Researcher: The target is a STAS/SEC14 domain-containing protein from a Myxococcales bacterium.

Target sequence: MPSPSELDSLLDHPWILRTYAPVYVMRFPAEPDDATLDAFCAARERWAQRARFSCAWVCDMSQLRTMPSAKQRRMFAEHLGRFEPHDVAWNHGSAIVAPNAVIKGALTAVFWMAPPKFPNQAFGSFDDALAWAKAQLAAPMSERAAG

Starting minibinder: MDSAKELVLLLAKAIKSGNSESAEKTFAELLIVFDDDEFVSEFFKILIKYLDNGGGGSYEEVVKKARELVEKFEKKKQ

This is the structural model for those sequences.
């Protein structure tokens, strides 16, 4: 089975930070564009085909200065639907960094379209989100994620 | 009506009171009612001024501007 480091090249995308692998960070820019979002989704989906190890994610929206478009929110929700088998099998939890309730609401609308099958929790800071994600990875997967 | 105007008022009250859970859910509902990127972008600009660093406007100004924006985009939809 490939190790996390053997698959690093499949996650070579400007929004993905592998510094804390197997806790991975997706850090969205201030103004995400459609093409880069599409490439992000494709990279994660290709990685998921081969990544068979426990992981956790941090979804860092702290830099967002524009609201993702309806098209972008739908694109991300569809990606989450296709990614669901990997999340169920391997994702111990996704921590969310949202700078305010309004940005968090955009993600909530995405989750209404693609209900998460993994533990998730929102935080006001990256450091708290990262600590939570590391703790989730050290613990058994949740009953909801396994079920 | 005026479910969009009601949602704007509820959102403003939730933000003023610091009720983050209510603000989050109310904004998510507003995105469903007003699936219009121009409205969402303009409304977000109004809200962010109020949210960041104590904001540049009063609660009453935010509510007034938000109501005007809803009226503008309801006319556009019709």

Every structure and outcome here is computed, and none is measured.

Is the candidate with Phe27 to Leu, Leu31 to Ile and Ile48 to Val worse at binding than the starting design?

Modeller: Yes, it is predicted to be far worse, with no reliable placement on the target. In the binder's second helix, Phe27 lies against the target's Met67, Val102 and Gly105, and Leu31 against its Arg73 and Ala106. Ile48, in the third helix, only grazes target Asn100. Smaller or differently branched side chains may fill this surface poorly, though no single change can be blamed.

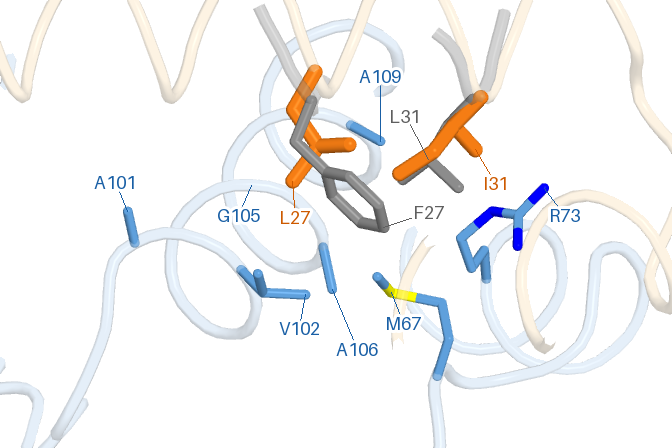
Phe27 to Leu and Leu31 to Ile, with old side chains in gray, new ones in orange, and target residues including Met67, Arg73 and Val102 in blue. These views use one predicted model apiece and draw its polar contacts as dashes; the text follows the consensus of the predictions, so the two can differ.

Researcher: What is the impact of Ala23 to Phe with Glu24 to Gly?

Modeller: Predicted binding strength falls sharply, and no dependable pose emerges. Glu24 forms a salt bridge with the target's Lys104 and a hydrogen bond to its Thr108. Glycine offers neither and tends to loosen helices. Ala23 just brushes target Ala101, where a large ring might not fit.

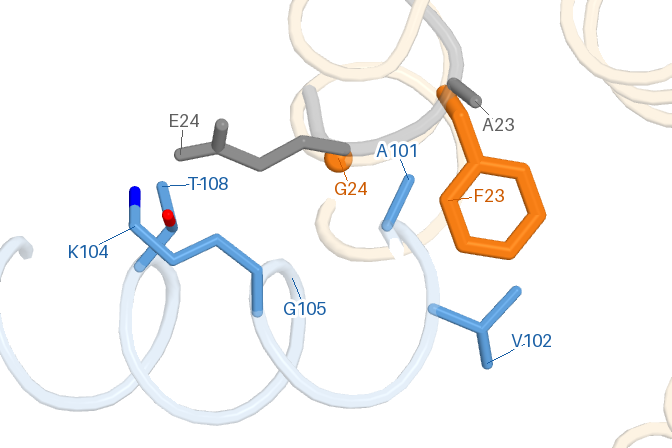
Glu24 to Gly and Ala23 to Phe, overlaid on the earlier pose near target Ala101, Lys104 and Thr108.

Researcher: Do Ala28 to Val and Phe44 to Trp reduce affinity?

Modeller: Yes, predicted affinity drops steeply, leaving the complex uncertain. Ala28 nestles against the target's Gly105, Thr108, Ala109 and Trp112. Phe44, on the third helix, covers the target's loop from Arg65 to Met67, plus Val102 and Ile103. Both changes add bulk at closely fitted sites, so crowding is plausible.

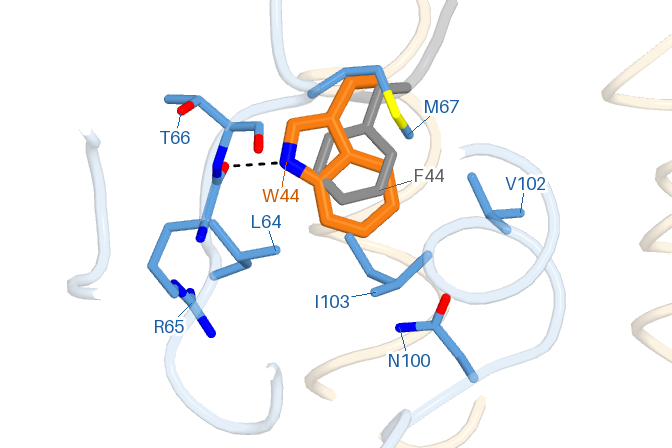
Phe44 to Trp beside target Arg65, Thr66, Met67, Val102 and Ile103.

Researcher: With Tyr50 to Phe, Arg67 to Glu and Glu74 to Asp, does the binder hold on any differently?

Modeller: Not really, the prediction is about the same. These binder positions, in the third and fourth helices, make no lasting target contact before or after, which may be why even a charge reversal is tolerated. The starting design remains the working design.

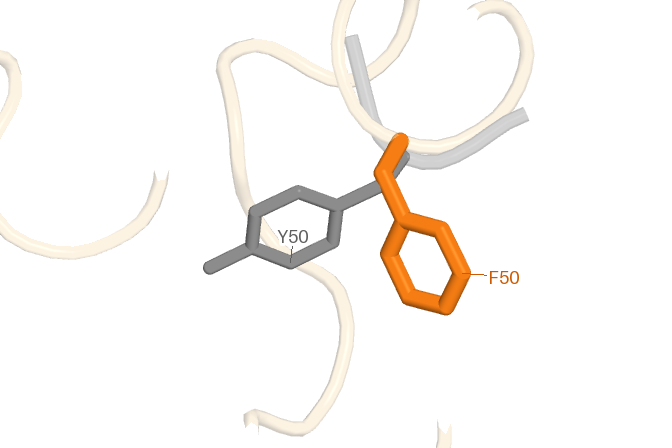
Tyr50 to Phe, with no target residue close enough to be drawn.

Researcher: Is the candidate with Ser20 to Asp and Ile48 to Met a worse binder than the working design?

Modeller: No, it is predicted to be better, and both changes carry forward. In the second helix, Asp20 settles against the target's Ala101, which serine only brushed. Met48, like isoleucine, just grazes target Asn100, while the binder's Leu31 gains contact with target Met67. A slightly closer fit may explain the gain, but the credit cannot be divided.

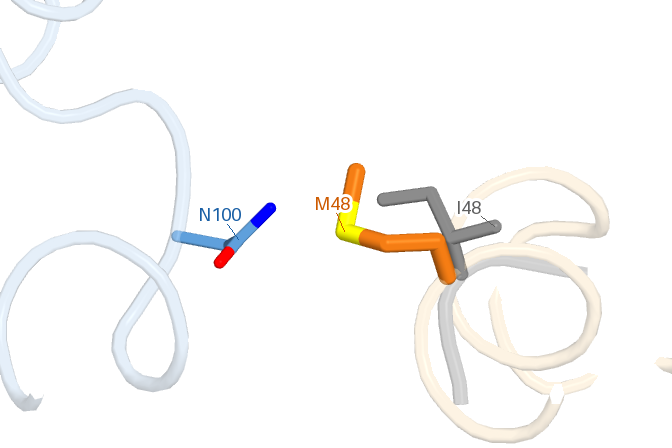
Ile48 to Met near target Asn100.

Researcher: How do Lys25 to Pro and Leu51 to His affect binding strength?

Modeller: It decreases greatly in the model. Leu51, in the third helix, contacts the target's Asn100 and Val102, while the more polar histidine keeps only Asn100. The binder's Leu31 also loses target Arg73. Position 25 skims target Trp112 either way, but proline lacks a backbone amide hydrogen and could distort the second helix.

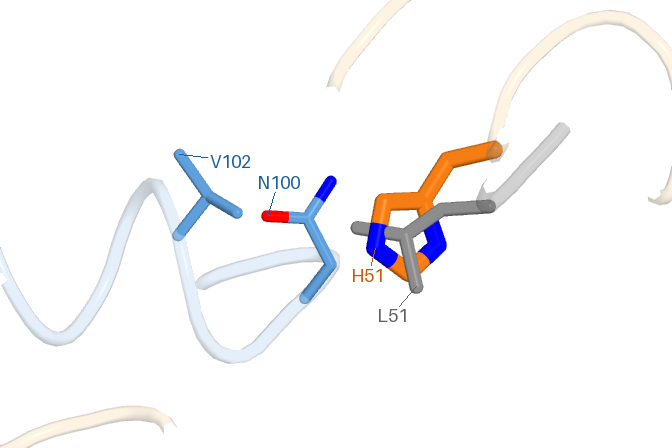
Leu51 to His beside target Asn100 and Val102.

Researcher: Do Lys25 to Gln, Ala28 to Asn and Ile32 to Trp lower affinity?

Modeller: Yes, expected affinity is far lower, and the binder finds no convincing position. All three sit near the target's Trp112, with Ala28 and Ile32 resting on it. Asparagine brings a larger, polar group into alanine's snug site, and tryptophan may be too bulky to replace isoleucine.

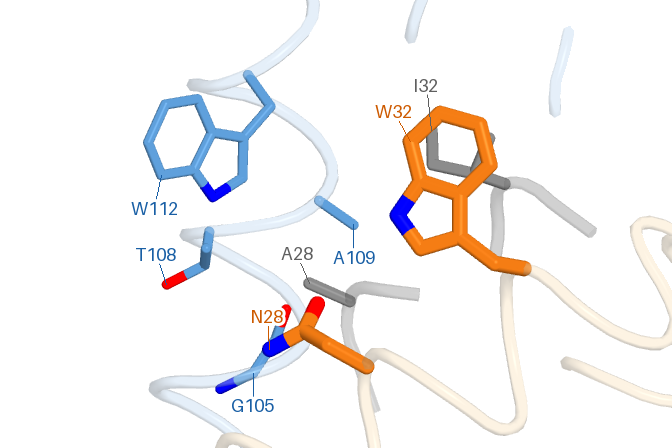
Ala28 to Asn and Ile32 to Trp near target Gly105, Thr108, Ala109 and Trp112.

Researcher: If we swap in Ala23 to Thr, Glu24 to Lys and Glu29 to Lys, does the hold change?

Modeller: Yes, it is predicted to be much weaker, without a trustworthy pose. Lysine at 24 replaces the salt bridge partner of the target's Lys104 with a like charge, which could repel it. Glu29 lies against target Trp112 and Ala23 is close to target Ala101, so those changes may contribute too.

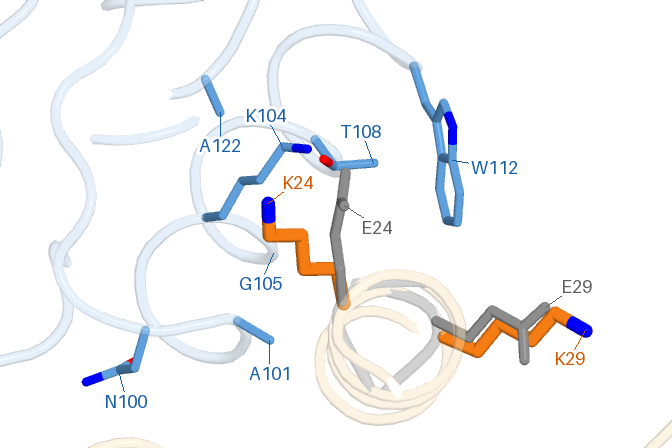
Glu24 to Lys and Glu29 to Lys, overlaid on the earlier pose near target Lys104, Thr108 and Trp112.

Researcher: Is the candidate with Glu24 to Thr and Asp35 to Glu worse than the working design?

Modeller: No, they are comparable in the prediction, and the working design stays. Thr24 still touches the target's Lys104 but gives up the salt bridge and the contacts with Gly105 and Thr108. The binder's Asp20 leaves target Ala101 and pairs with Lys104, perhaps compensating. In a binder loop, Asp35 has a salt bridge to target Arg74 that Glu35 loses, at no evident cost.

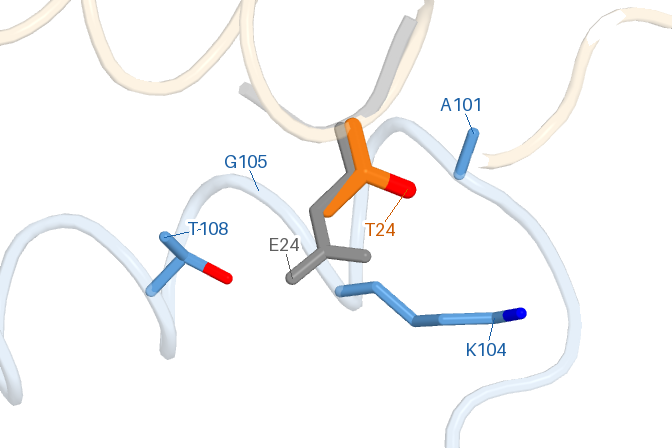
Glu24 to Thr beside target Lys104, Gly105 and Thr108.

Researcher: What do Phe27 to His and Ala28 to Arg do to binding strength?

Modeller: Computed binding strength plunges, and no credible complex forms. Histidine puts a polar ring against the target's hydrophobic Met67 and Val102. Arginine is long and charged, and probably cannot fit where alanine meets target Gly105 and Ala109.

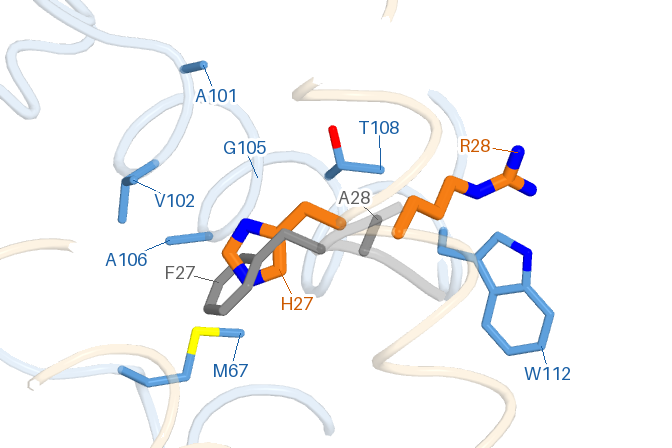
Phe27 to His and Ala28 to Arg near target Met67, Val102, Gly105 and Trp112.

Researcher: Do Ala28 to Leu and Asp37 to Met reduce affinity?

Modeller: Yes, modelled affinity falls a long way, and the pose is unresolved. Asp37, early in the third helix, touches the target's Ser69 and hydrogen-bonds to the backbone of its Ala70, which methionine is poorly suited to do. Leucine is another larger residue at 28, suggesting that size matters there even for hydrophobic side chains.

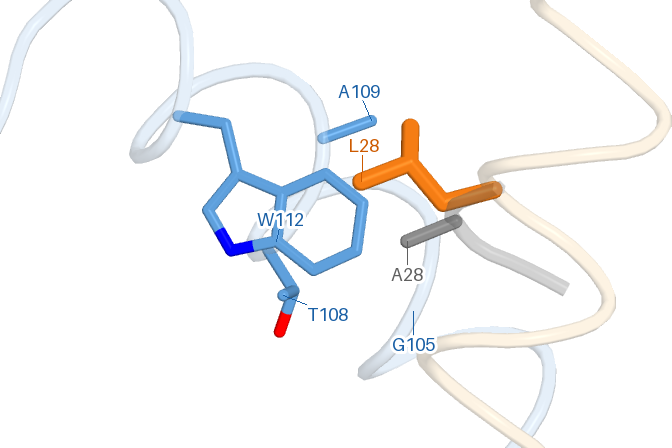
Ala28 to Leu, overlaid on the earlier pose near target Gly105, Thr108, Ala109 and Trp112.

Researcher: With Phe27 to His and Asp37 to Glu, does the binder hold on differently?

Modeller: Yes, its predicted hold weakens. Glu37 preserves aspartate's contacts. His27 stays against the target's Val102 and hydrogen-bonds to its backbone, but loses Met67 and Gly105, so lost hydrophobic contact is the likelier cause. Since His27 allows a pose here, Arg28 probably contributed to the earlier collapse.

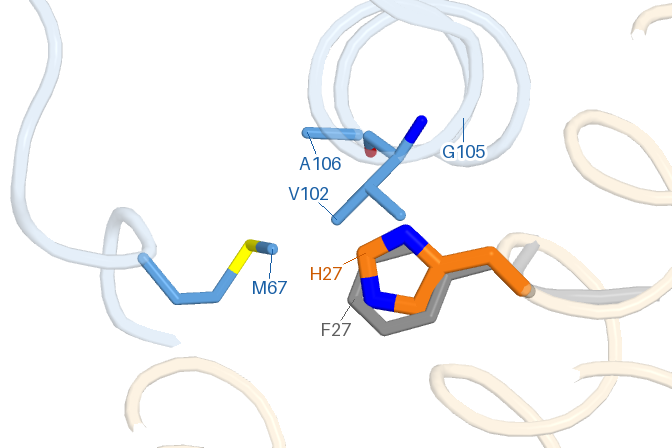
Phe27 to His beside target Met67, Val102, Gly105 and Ala106.

Researcher: Is the candidate with only Val40 to Ser worse than the working design?

Modeller: No, it is predicted to bind better, and Ser40 joins the working design. Val40, in the third helix, rests on the target's Met67, which the smaller, polar serine hardly reaches. The binder's Leu31 also loses target Arg73, Ala106 and Ala109. These contacts do not explain the improvement.

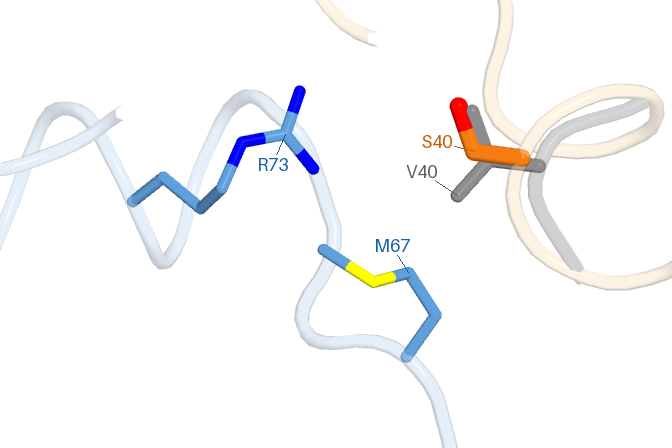
Val40 to Ser near target Met67 and Arg73.

Researcher: What is the impact of Glu24 to Asp, Leu31 to Ser and Met48 to Ala?

Modeller: Expected binding strength drops heavily, with no reliable pose. In the working design, Leu31 contacts the target's Met67, and Met48 now reaches its Ile103. Shrinking both probably strips away hydrophobic contact. Asp24 keeps the charge but has less reach toward target Lys104 and Thr108.

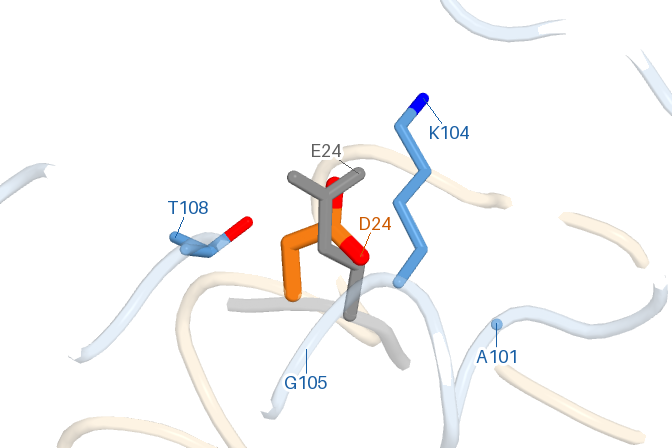
Glu24 to Asp, overlaid on the earlier pose near target Lys104 and Thr108.

Researcher: Do Lys25 to Ile, Val33 to Leu and Val62 to Thr reduce affinity?

Modeller: No, predicted affinity rises, and all three carry forward. Ile25 lies against the target's Trp112, which lysine only skimmed, and a hydrophobic side chain suits that broad ring. Positions 33 and 62, in the second and fourth helices, have no lasting target contact before or after. Ile25 is the likeliest contributor, though it is not isolated.

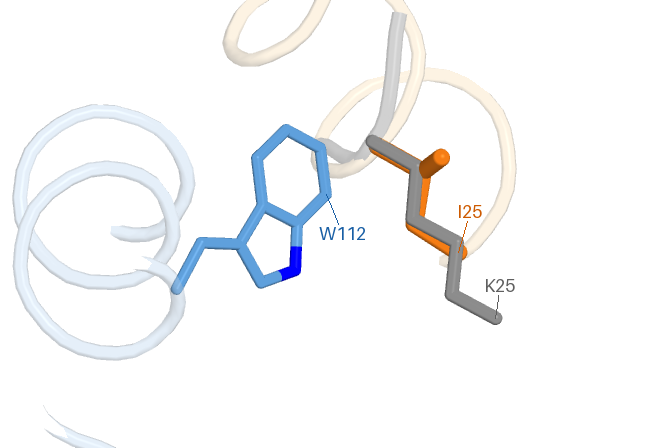
Lys25 to Ile beside target Trp112.

Researcher: If we swap in Glu24 to Thr alone, does the hold change?

Modeller: Not really, it is modelled as about the same, so Glu24 stays. Threonine again touches the target's Lys104 without the salt bridge or the hydrogen bond to Thr108. The binder's Asp20 again takes over the pairing with Lys104, and Ala28 picks up target Gly105. Glu24 thus seems replaceable when a nearby acid can step in.

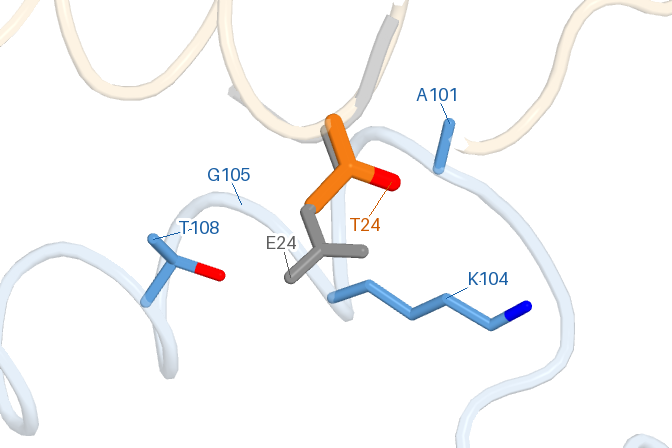
Glu24 to Thr near target Ala101, Lys104, Gly105 and Thr108.

Researcher: Which design is best overall?

Modeller: The one carrying Ser20 to Asp, Lys25 to Ile, Val33 to Leu, Val40 to Ser, Ile48 to Met and Val62 to Thr. It is predicted to bind far better than the start, with a confidently modelled interface.

Final sequence: MDSAKELVLLLAKAIKSGNDESAEITFAELLILFDDDEFSSEFFKILMKYLDNGGGGSYEETVKKARELVEKFEKKKQ

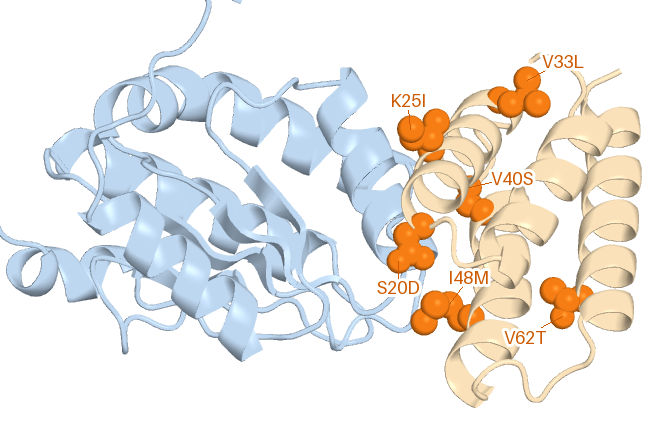
The whole final complex, with the target in pale blue, the binder in pale orange, and side chains that differ from the start as orange spheres.

Researcher: What does this target want from a binder?

Modeller: The predictions favor a largely hydrophobic face on the second and third helices. The binder's Phe27, Leu31, Phe44, Leu47, Met48 and Leu51 together cover the target's Met67, Val102 and Ile103. Binder Ile25, Glu29 and Ile32 lie against target Trp112, beside a small alanine at 28. Polar contacts appear to want an acid at 24 or 20 for target Lys104, and one at 37 for the backbone of target Ala70. At 40, serine is preferred to valine.

The predictions argue against enlarging Ala28 or Phe44, putting smaller or polar residues at 27, 31 or 51, placing a positive charge opposite target Lys104, and adding proline or glycine to the second helix. Those warnings all come from combined changes, so each is an inference.